The target was a DUF488 family protein from Halobacteria, possibly a single domain of the full protein.

Target sequence: MNVALHDTYVAALQHDLVDLPAGTRLVGVVRRPTRWFAGAVDENRPALGPPEDLLDDVKQAEEDLKIAGLCDEEAHNAAWDQVDFADRYREHLGSAPAAAEAVDDLRTALNGGEDVALVCYENTAKKRCHRTILREELE

Its binding site combined helical residues, including Ala11, His15, Arg35 and Trp36, with the strand residue Tyr9 and loop residues such as Leu17, Thr34, Tyr121, Asn123 and Lys126. The starting design, a helical minibinder of 70 residues, met this surface mainly through helix 2 and the following loop, with further contacts from helix 1.

Starting binder: SLRYFVEQVRRMLKNGDDPEETKEYADELKEMIQYQIDGLPPENSAPIEDLKLMRLELVELHKEYFPGDQ

Computed backbone of the complex, before any changes:
């Protein structure tokens, strides 16, 4: 476990629910940050977000599961398995040049002793988030 | 605050500029509000209720300005 590596979600930051070391760099890992998201972080690395086709597939699977009767949380989490989200996201991190560069940048910061927090939308106590996989790649 | 952005959407719809772009932005904002509602611990009831009100306001604006979508 890298003690300089953290993760959180934007609602926790906005409502003071997370306690990070002073000076922790907030790095968003979403493909298409909104103005609101961009304002909550120090920077955003779009290449560390899931690729567009994976996002489209998982959102469609989640919507179909909700129509089929699953609750929001169950549909979200089951959609990951339906589209092989974890394997496809890992492939993206290993094969896309911009993603590999971003991973290397974060490793360099962490090895230099900088505290970094990976930020996206989901509360991982409830819903799966790609930042969990990214954290594994950086540890 | 998300309240600022909800009021921005209201102004953009009233002004009538780029209604399809404004609809997409409002839909995105509604999704972001839902992320916060889902992510907050349930004991944070006052912020959750404020977020639910903001989401409802966006739903009502959509009905008013894009009645054919429902």
């Amino acid at each position: 476990m890298n003690v300089a590596l953290h993760d959180t979600y934007v609602a926790a930051l906005q409502h003071d629910l997370v306690d990070l070391p002073a000076g922790t760099r907030l790095v968003g890992v979403v493909r298409r940050p909104t103005r609101w998201f961009a304002g909550a972080v120090d920077e955003n690395r779009p290449a560390l977000g899931p690729p567009e086709d994976l996002l489209d597939d998982v959102k469609q699977a989640e919507e179909d599961l909700k129509i089929a009767g699953l609750c929001d949380e169950e549909a979200h989490n089951a959609a990951w398995d339906q589209v092989d989200f974890a394997d496809r996201y890992r492939e993206h991190l290993g094969s896309a040049p911009a993603a590999a560069e971003a991973v290397d940048d974060l490793r360099t910061a962490l090895n230099g002793g900088e505290d970094v927090a990976l930020v996206c939308y989901e509360n991982t106590a409830k819903k799966r988030c790609h930042r969990t996989i990214l954290r594994e790649e950086l540890e | 605050s998300l309240r600022y952005f909800v009021e921005q959407v209201r102004r953009m719809l009233k002004n009538g500029d780029d209604p399809e772009e404004t609809k997409e932005y409002a839909d995105e904002l509604k999704e972001m509000i839902q992320y916060q509602i889902d992510g907050l611990p349930p004991e944070n009831s006052a912020p959750i209720e404020d977020l639910k009100l903001m989401r409802l306001e966006l739903v009502e604006l959509h009905k008013e300005y894009f009645p054919g979508d429902q």

All structures here were predicted, and every change in binding was computed from those models rather than measured. Each round altered the best design so far, called the reference, and was compared with it.

## Round 1: Leu40→Asn

With Leu40→Asn, in the loop after helix 2, predicted affinity fell sharply. Leucine had rested against the target's Ala11 and His15 while its backbone hydrogen-bonded to Lys126. The variant could not be placed reliably, suggesting that a polar amide was a poor replacement for this hydrophobic packing.

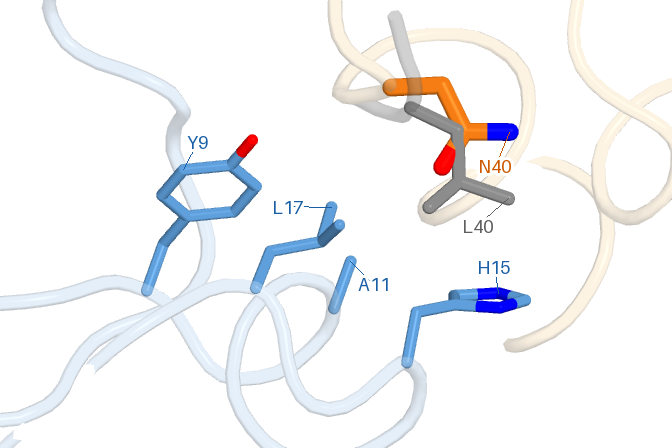
Leu40→Asn, with the old side chain in gray, the new one in orange, and target Tyr9, Ala11, His15 and Leu17 in blue. These views use one predicted model apiece and draw its polar contacts as dashes; the text counts only contacts that most of the models share.

## Round 2: Tyr35→Phe

Tyr35→Phe in helix 2 scored about level with the reference and was not kept. Tyrosine had lain against target Tyr121 and Glu122, whereas phenylalanine retained only Tyr121. The hydroxyl and the Glu122 contact apparently contributed little.

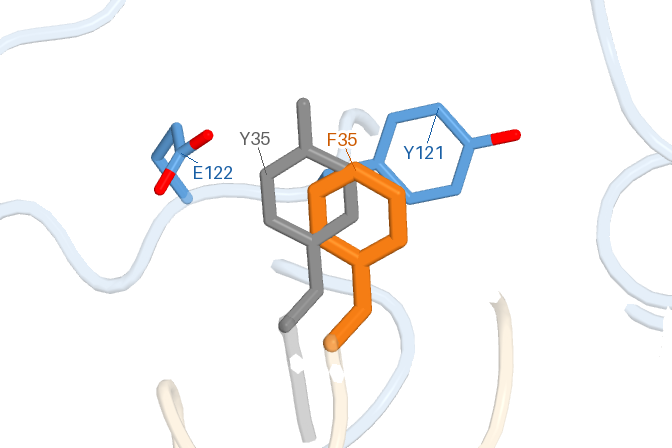
Tyr35→Phe beside target Tyr121 and Glu122.

## Round 3: Glu31→Val and Leu40→Lys

Together, Glu31→Val in helix 2 and Leu40→Lys in the loop were computed to be strongly unfavorable. Glu31 had only grazed target Lys59, and the variant had no dependable binding pose. Putting a charge where leucine had met target Ala11 and His15 was the likelier cause, given round 1, but neither substitution was tested alone.

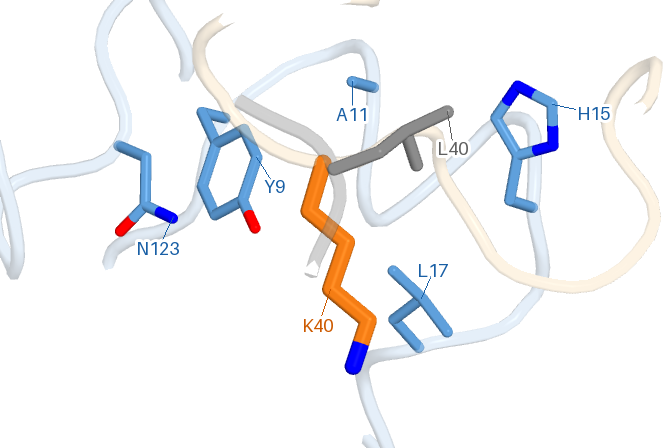
Leu40→Lys, overlaid on the earlier design's pose, with target Tyr9, Ala11, His15, Leu17 and Asn123.

## Round 4: Glu57→Ala

Glu57→Ala in helix 3 left predicted affinity essentially unchanged, and the reference stood. Neither residue made a consistent contact with the target, which probably explained the indifference.

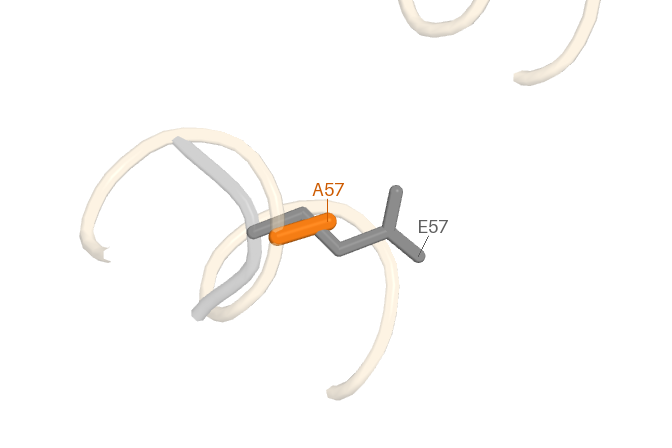
Glu57→Ala, with no target residue near enough to be drawn.

## Round 5: Glu28→Leu

The Glu28→Leu variant was predicted to bind worse. On helix 2, glutamate had sat against target Thr34; with leucine, the binder's placement became uncertain. The position may have preferred a polar or charged group, although that contact alone did not establish why.

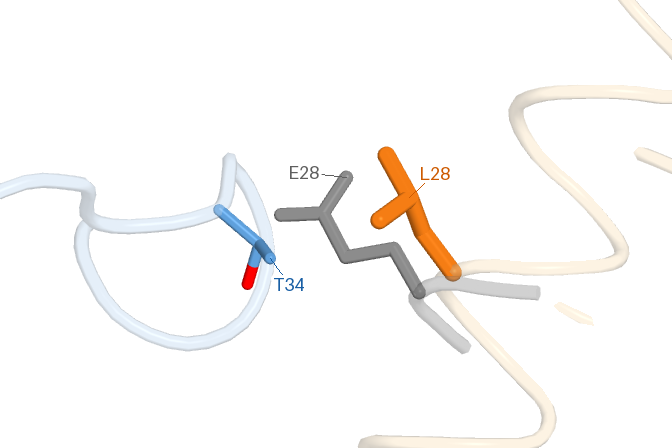
Glu28→Leu next to target Thr34.

## Round 6: Gln36→Lys

Gln36→Lys, also in helix 2, scored far below the reference. Glutamine had fitted against target Ala11 and Trp36 and hydrogen-bonded to His15, while lysine yielded no trustworthy pose. A positive charge was plausibly costly here, since enclosing one in an interface strips away its water.

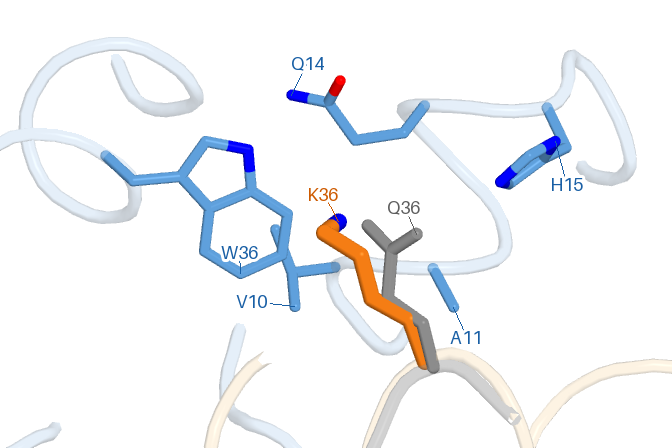
Gln36→Lys, overlaid on the earlier design's pose, with target Val10, Ala11, Gln14, His15 and Trp36.

## Round 7: Phe5→Trp

Phe5→Trp in helix 1 was computed to be roughly neutral and was set aside. Phenylalanine had touched target Arg35 and Trp36, but tryptophan met only Trp36. The larger ring seemed to find no additional surface to cover.

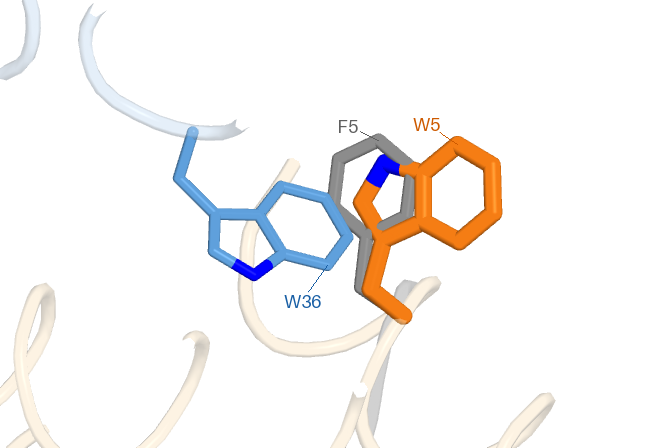
Phe5→Trp near target Trp36, with the old binder overlaid on the new pose.

## Round 8: Gly39→Ala

Predicted affinity rose with Gly39→Ala, at the end of helix 2, and this variant became the reference. Glycine had made backbone hydrogen bonds to target Tyr9 and Asn123. Alanine kept the bond to Asn123 and packed against Tyr9 instead, while the salt bridge from binder Asp38 to target Lys127 disappeared. The added methyl contact, perhaps helped by alanine's greater helix propensity, apparently outweighed the losses.

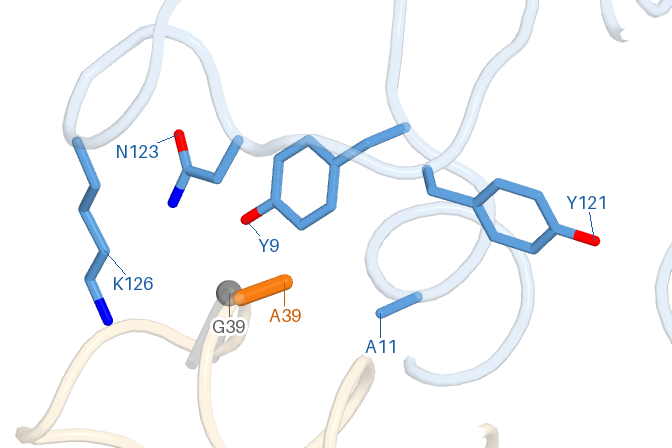
Gly39→Ala among target Tyr9, Ala11, Tyr121, Asn123 and Lys126.

## Round 9: Gln8→Ser

Gln8→Ser in helix 1 made no appreciable difference to predicted binding, so glutamine stayed. Neither side chain engaged the target steadily, leaving little for the shorter residue to gain or lose.

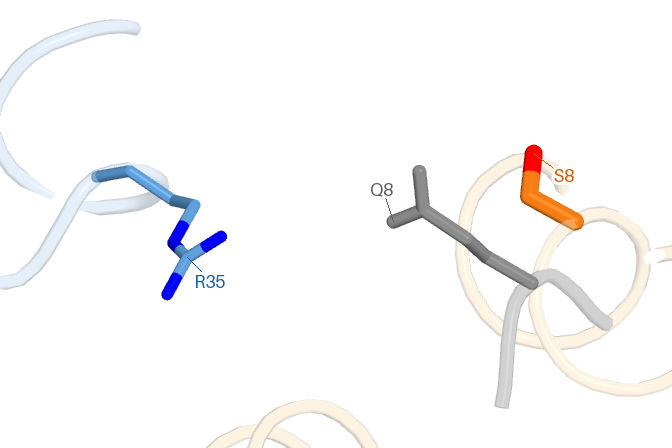
Gln8→Ser, shown with target Arg35.

## Round 10: Asn44→Val and Pro47→Ala

The pair Asn44→Val, in the loop, and Pro47→Ala, in helix 3, scored above the reference, and both were carried forward. Asparagine had leaned on target Leu17, which valine only brushed, and position 47 remained in marginal contact with target His15. These contacts did not explain the gain, and neither substitution could be credited separately.

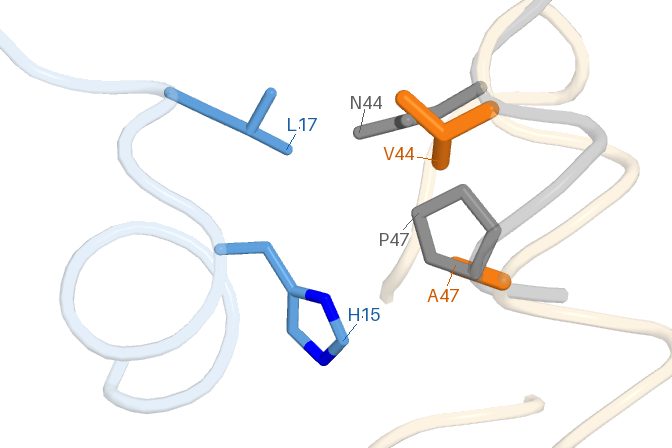
Asn44→Val and Pro47→Ala with target His15 and Leu17.

## Round 11: Pro41→Gly

The loop substitution Pro41→Gly was computed to be highly unfavorable. Proline had packed against target Leu17, whereas glycine scarcely reached Lys126. Binder Leu2 also lost target Trp36, while binder Tyr35 gained contacts with Val10 and Ala11, including a hydrogen bond to the latter's backbone. Exchanging a rigid ring for flexible glycine may have loosened the loop and shifted the binder. New contacts alone were thus no sign of improvement.

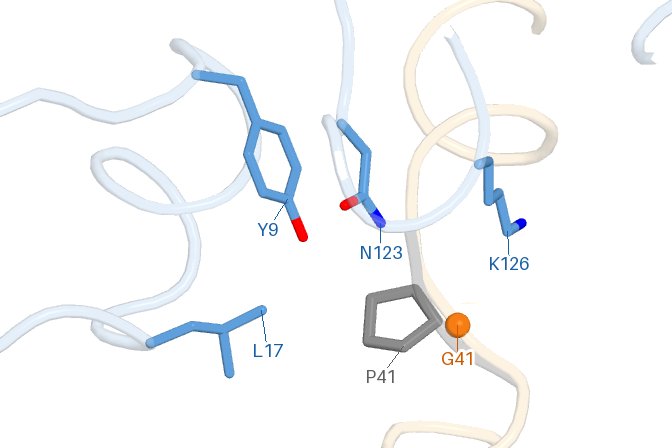
Pro41→Gly with target Tyr9, Leu17, Asn123 and Lys126.

## Round 12: Gln36→Phe

Gln36→Phe scored on a par with the reference and was not adopted. By now, glutamine touched target Ala11 and hydrogen-bonded to Gln14 and His15. Phenylalanine packed against all of these and Val10, and binder Glu21 gained a salt bridge to target Arg35. Broader packing may have offset the lost hydrogen bonds, suggesting that lysine's earlier difficulty lay in charge more than bulk.

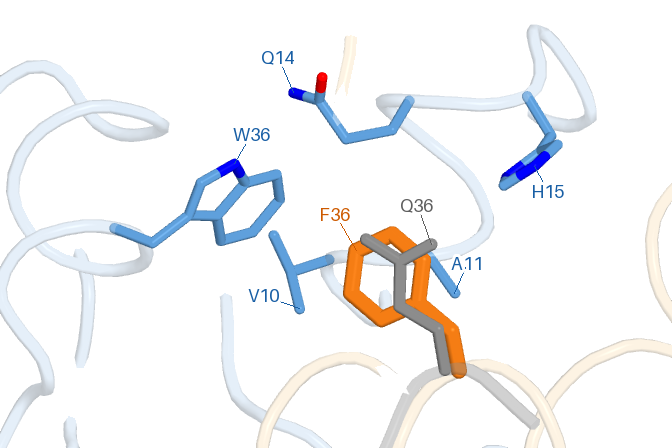
Gln36→Phe among target Val10, Ala11, Gln14, His15 and Trp36.

## Round 13: Tyr25→Glu

Predicted affinity held about steady with Tyr25→Glu in helix 2, and the reference was retained. Aromatic packing against target Arg35 and Trp36 gave way to a salt bridge with Arg35. Meanwhile, binder Glu28 lost its own bridge to that arginine, and both it and binder Leu29 lost Trp36. Binder Met32 gained target Thr34 and Tyr121, and binder Gln36 gained target Trp36. The exchanges appeared to cancel.

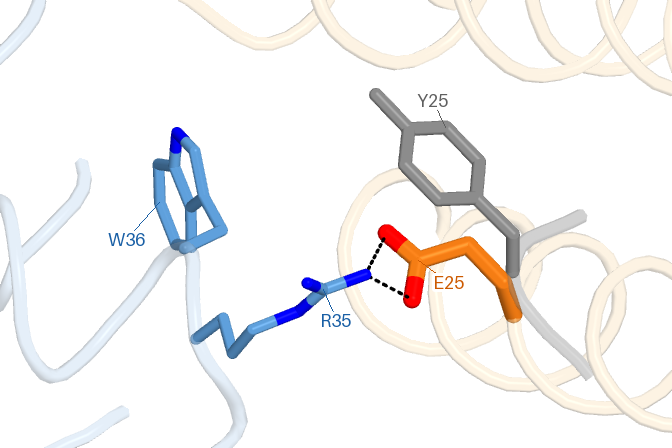
Tyr25→Glu beside target Arg35 and Trp36.

## Round 14: Met32→His

With Met32→His in helix 2, the design was predicted to bind far better and became the reference. Methionine had made nonpolar contacts with target Val10 and Trp36. Histidine hydrogen-bonded to target Gln14 and Thr34 and nestled against Thr34, Trp36 and Phe37; binder Glu28 also gained packing against target Arg35. The imidazole probably suited this mixed patch because it offered both a flat ring for the aromatic neighbors and nitrogens for the polar ones.

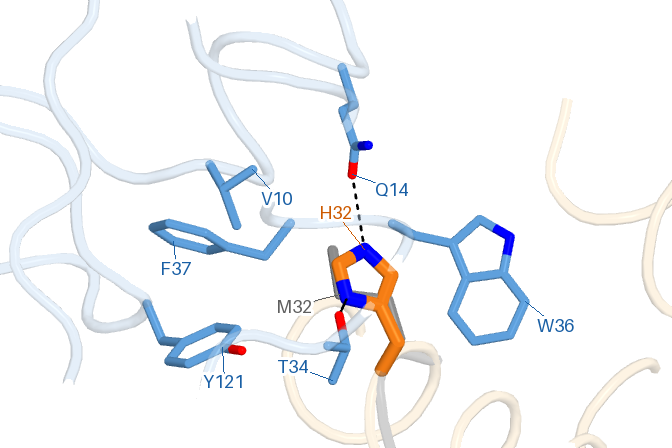
Met32→His among target Val10, Gln14, Thr34, Trp36, Phe37 and Tyr121.

## Round 15: Glu28→Ile

Predicted affinity fell with Glu28→Ile. Isoleucine preserved contact with target Thr34 and Trp36 but lost all that glutamate had made with Arg35: packing, a salt bridge and a hydrogen bond to its backbone. Taken with leucine in round 5, this suggested that hydrophobic bulk could not replace the carboxylate.

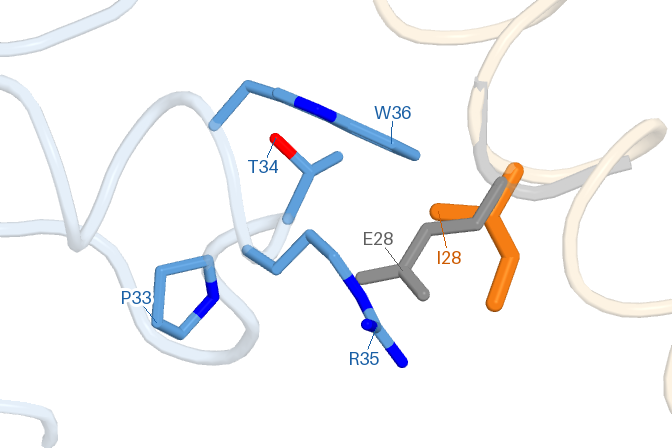
Glu28→Ile with target Pro33, Thr34, Arg35 and Trp36.

## Round 16: Gln36→Thr

The Gln36→Thr variant was predicted to bind about as well as the reference, which remained in place. Threonine still touched target Ala11 but lacked the hydrogen bonds to Gln14 and His15. As with phenylalanine, those bonds seemed dispensable when the replacement was uncharged.

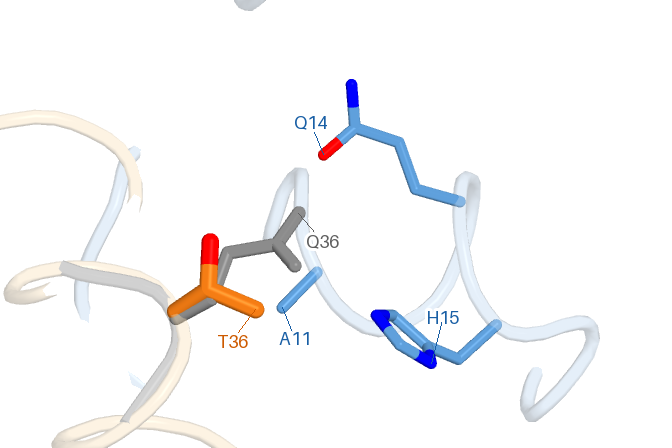
Gln36→Thr near target Ala11, Gln14 and His15.

## Round 17: Ala39→Val and Leu40→Ala

Combined, Ala39→Val and Leu40→Ala, where helix 2 met the loop, scored far below the reference. Valine stayed against target Tyr9 but lost the backbone hydrogen bond to Asn123. Alanine at position 40 gave up target Ala11 and His15, and the bond to Lys126 dwindled to a faint contact. Binder Tyr35 gained the same contacts as in round 11, while binder Glu28 lost its packing against target Thr34 and Arg35 and its bond to the Arg35 backbone. The result fitted a need for leucine, though crowding by valine could also have contributed.

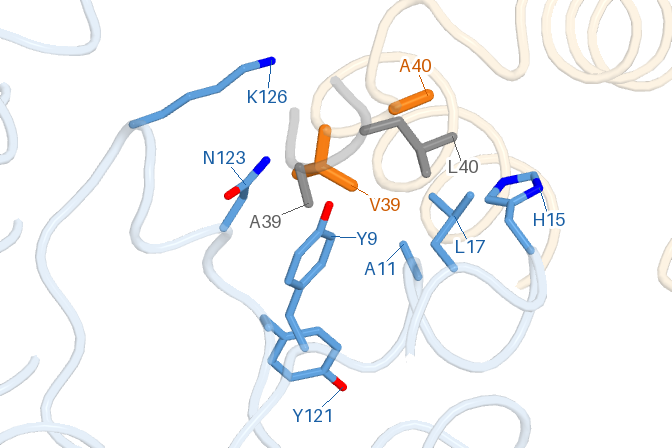
Ala39→Val and Leu40→Ala with target Tyr9, Ala11, His15, Leu17, Tyr121, Asn123 and Lys126.

## The resulting design

The best design came from round 14 and carried Gly39→Ala, Asn44→Val, Pro47→Ala and Met32→His. It scored far above the start, with a confidently predicted interface.

Final binder: SLRYFVEQVRRMLKNGDDPEETKEYADELKEHIQYQIDALPPEVSAAIEDLKLMRLELVELHKEYFPGDQ

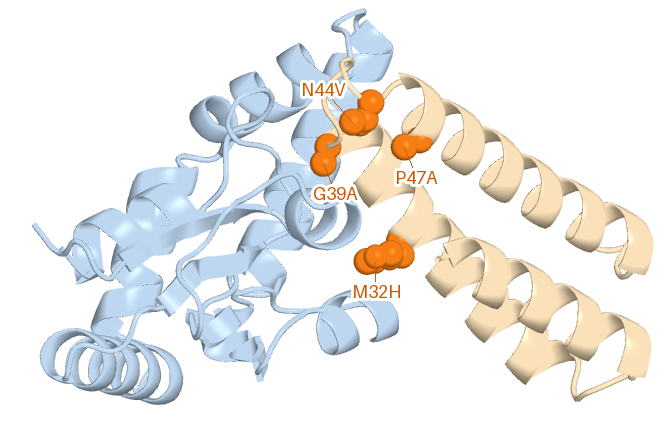
The final complex, with the target in pale blue, the binder in pale orange, and side chains differing from the start as orange spheres.

The predictions favored an interface carried by helix 2 and the following loop. On the binder, that meant histidine at 32 for a patch both polar and aromatic, glutamate at 28 facing target Arg35, and a small alanine at 39 against target Tyr9. The loop fared best with hydrophobic leucine at 40, against target Ala11 and His15, and rigid proline at 41, against Leu17. Binder Val44 and Ala47 were favored as a pair, for unclear reasons.

Binder positions 5 and 35 tolerated the other aromatics tried, 25 accepted tyrosine or glutamate, and 36 accepted uncharged residues of different sizes. The predictions argued against lysine at 36, aliphatic residues at 28 and glycine at 41, and against every variant that gave up Leu40.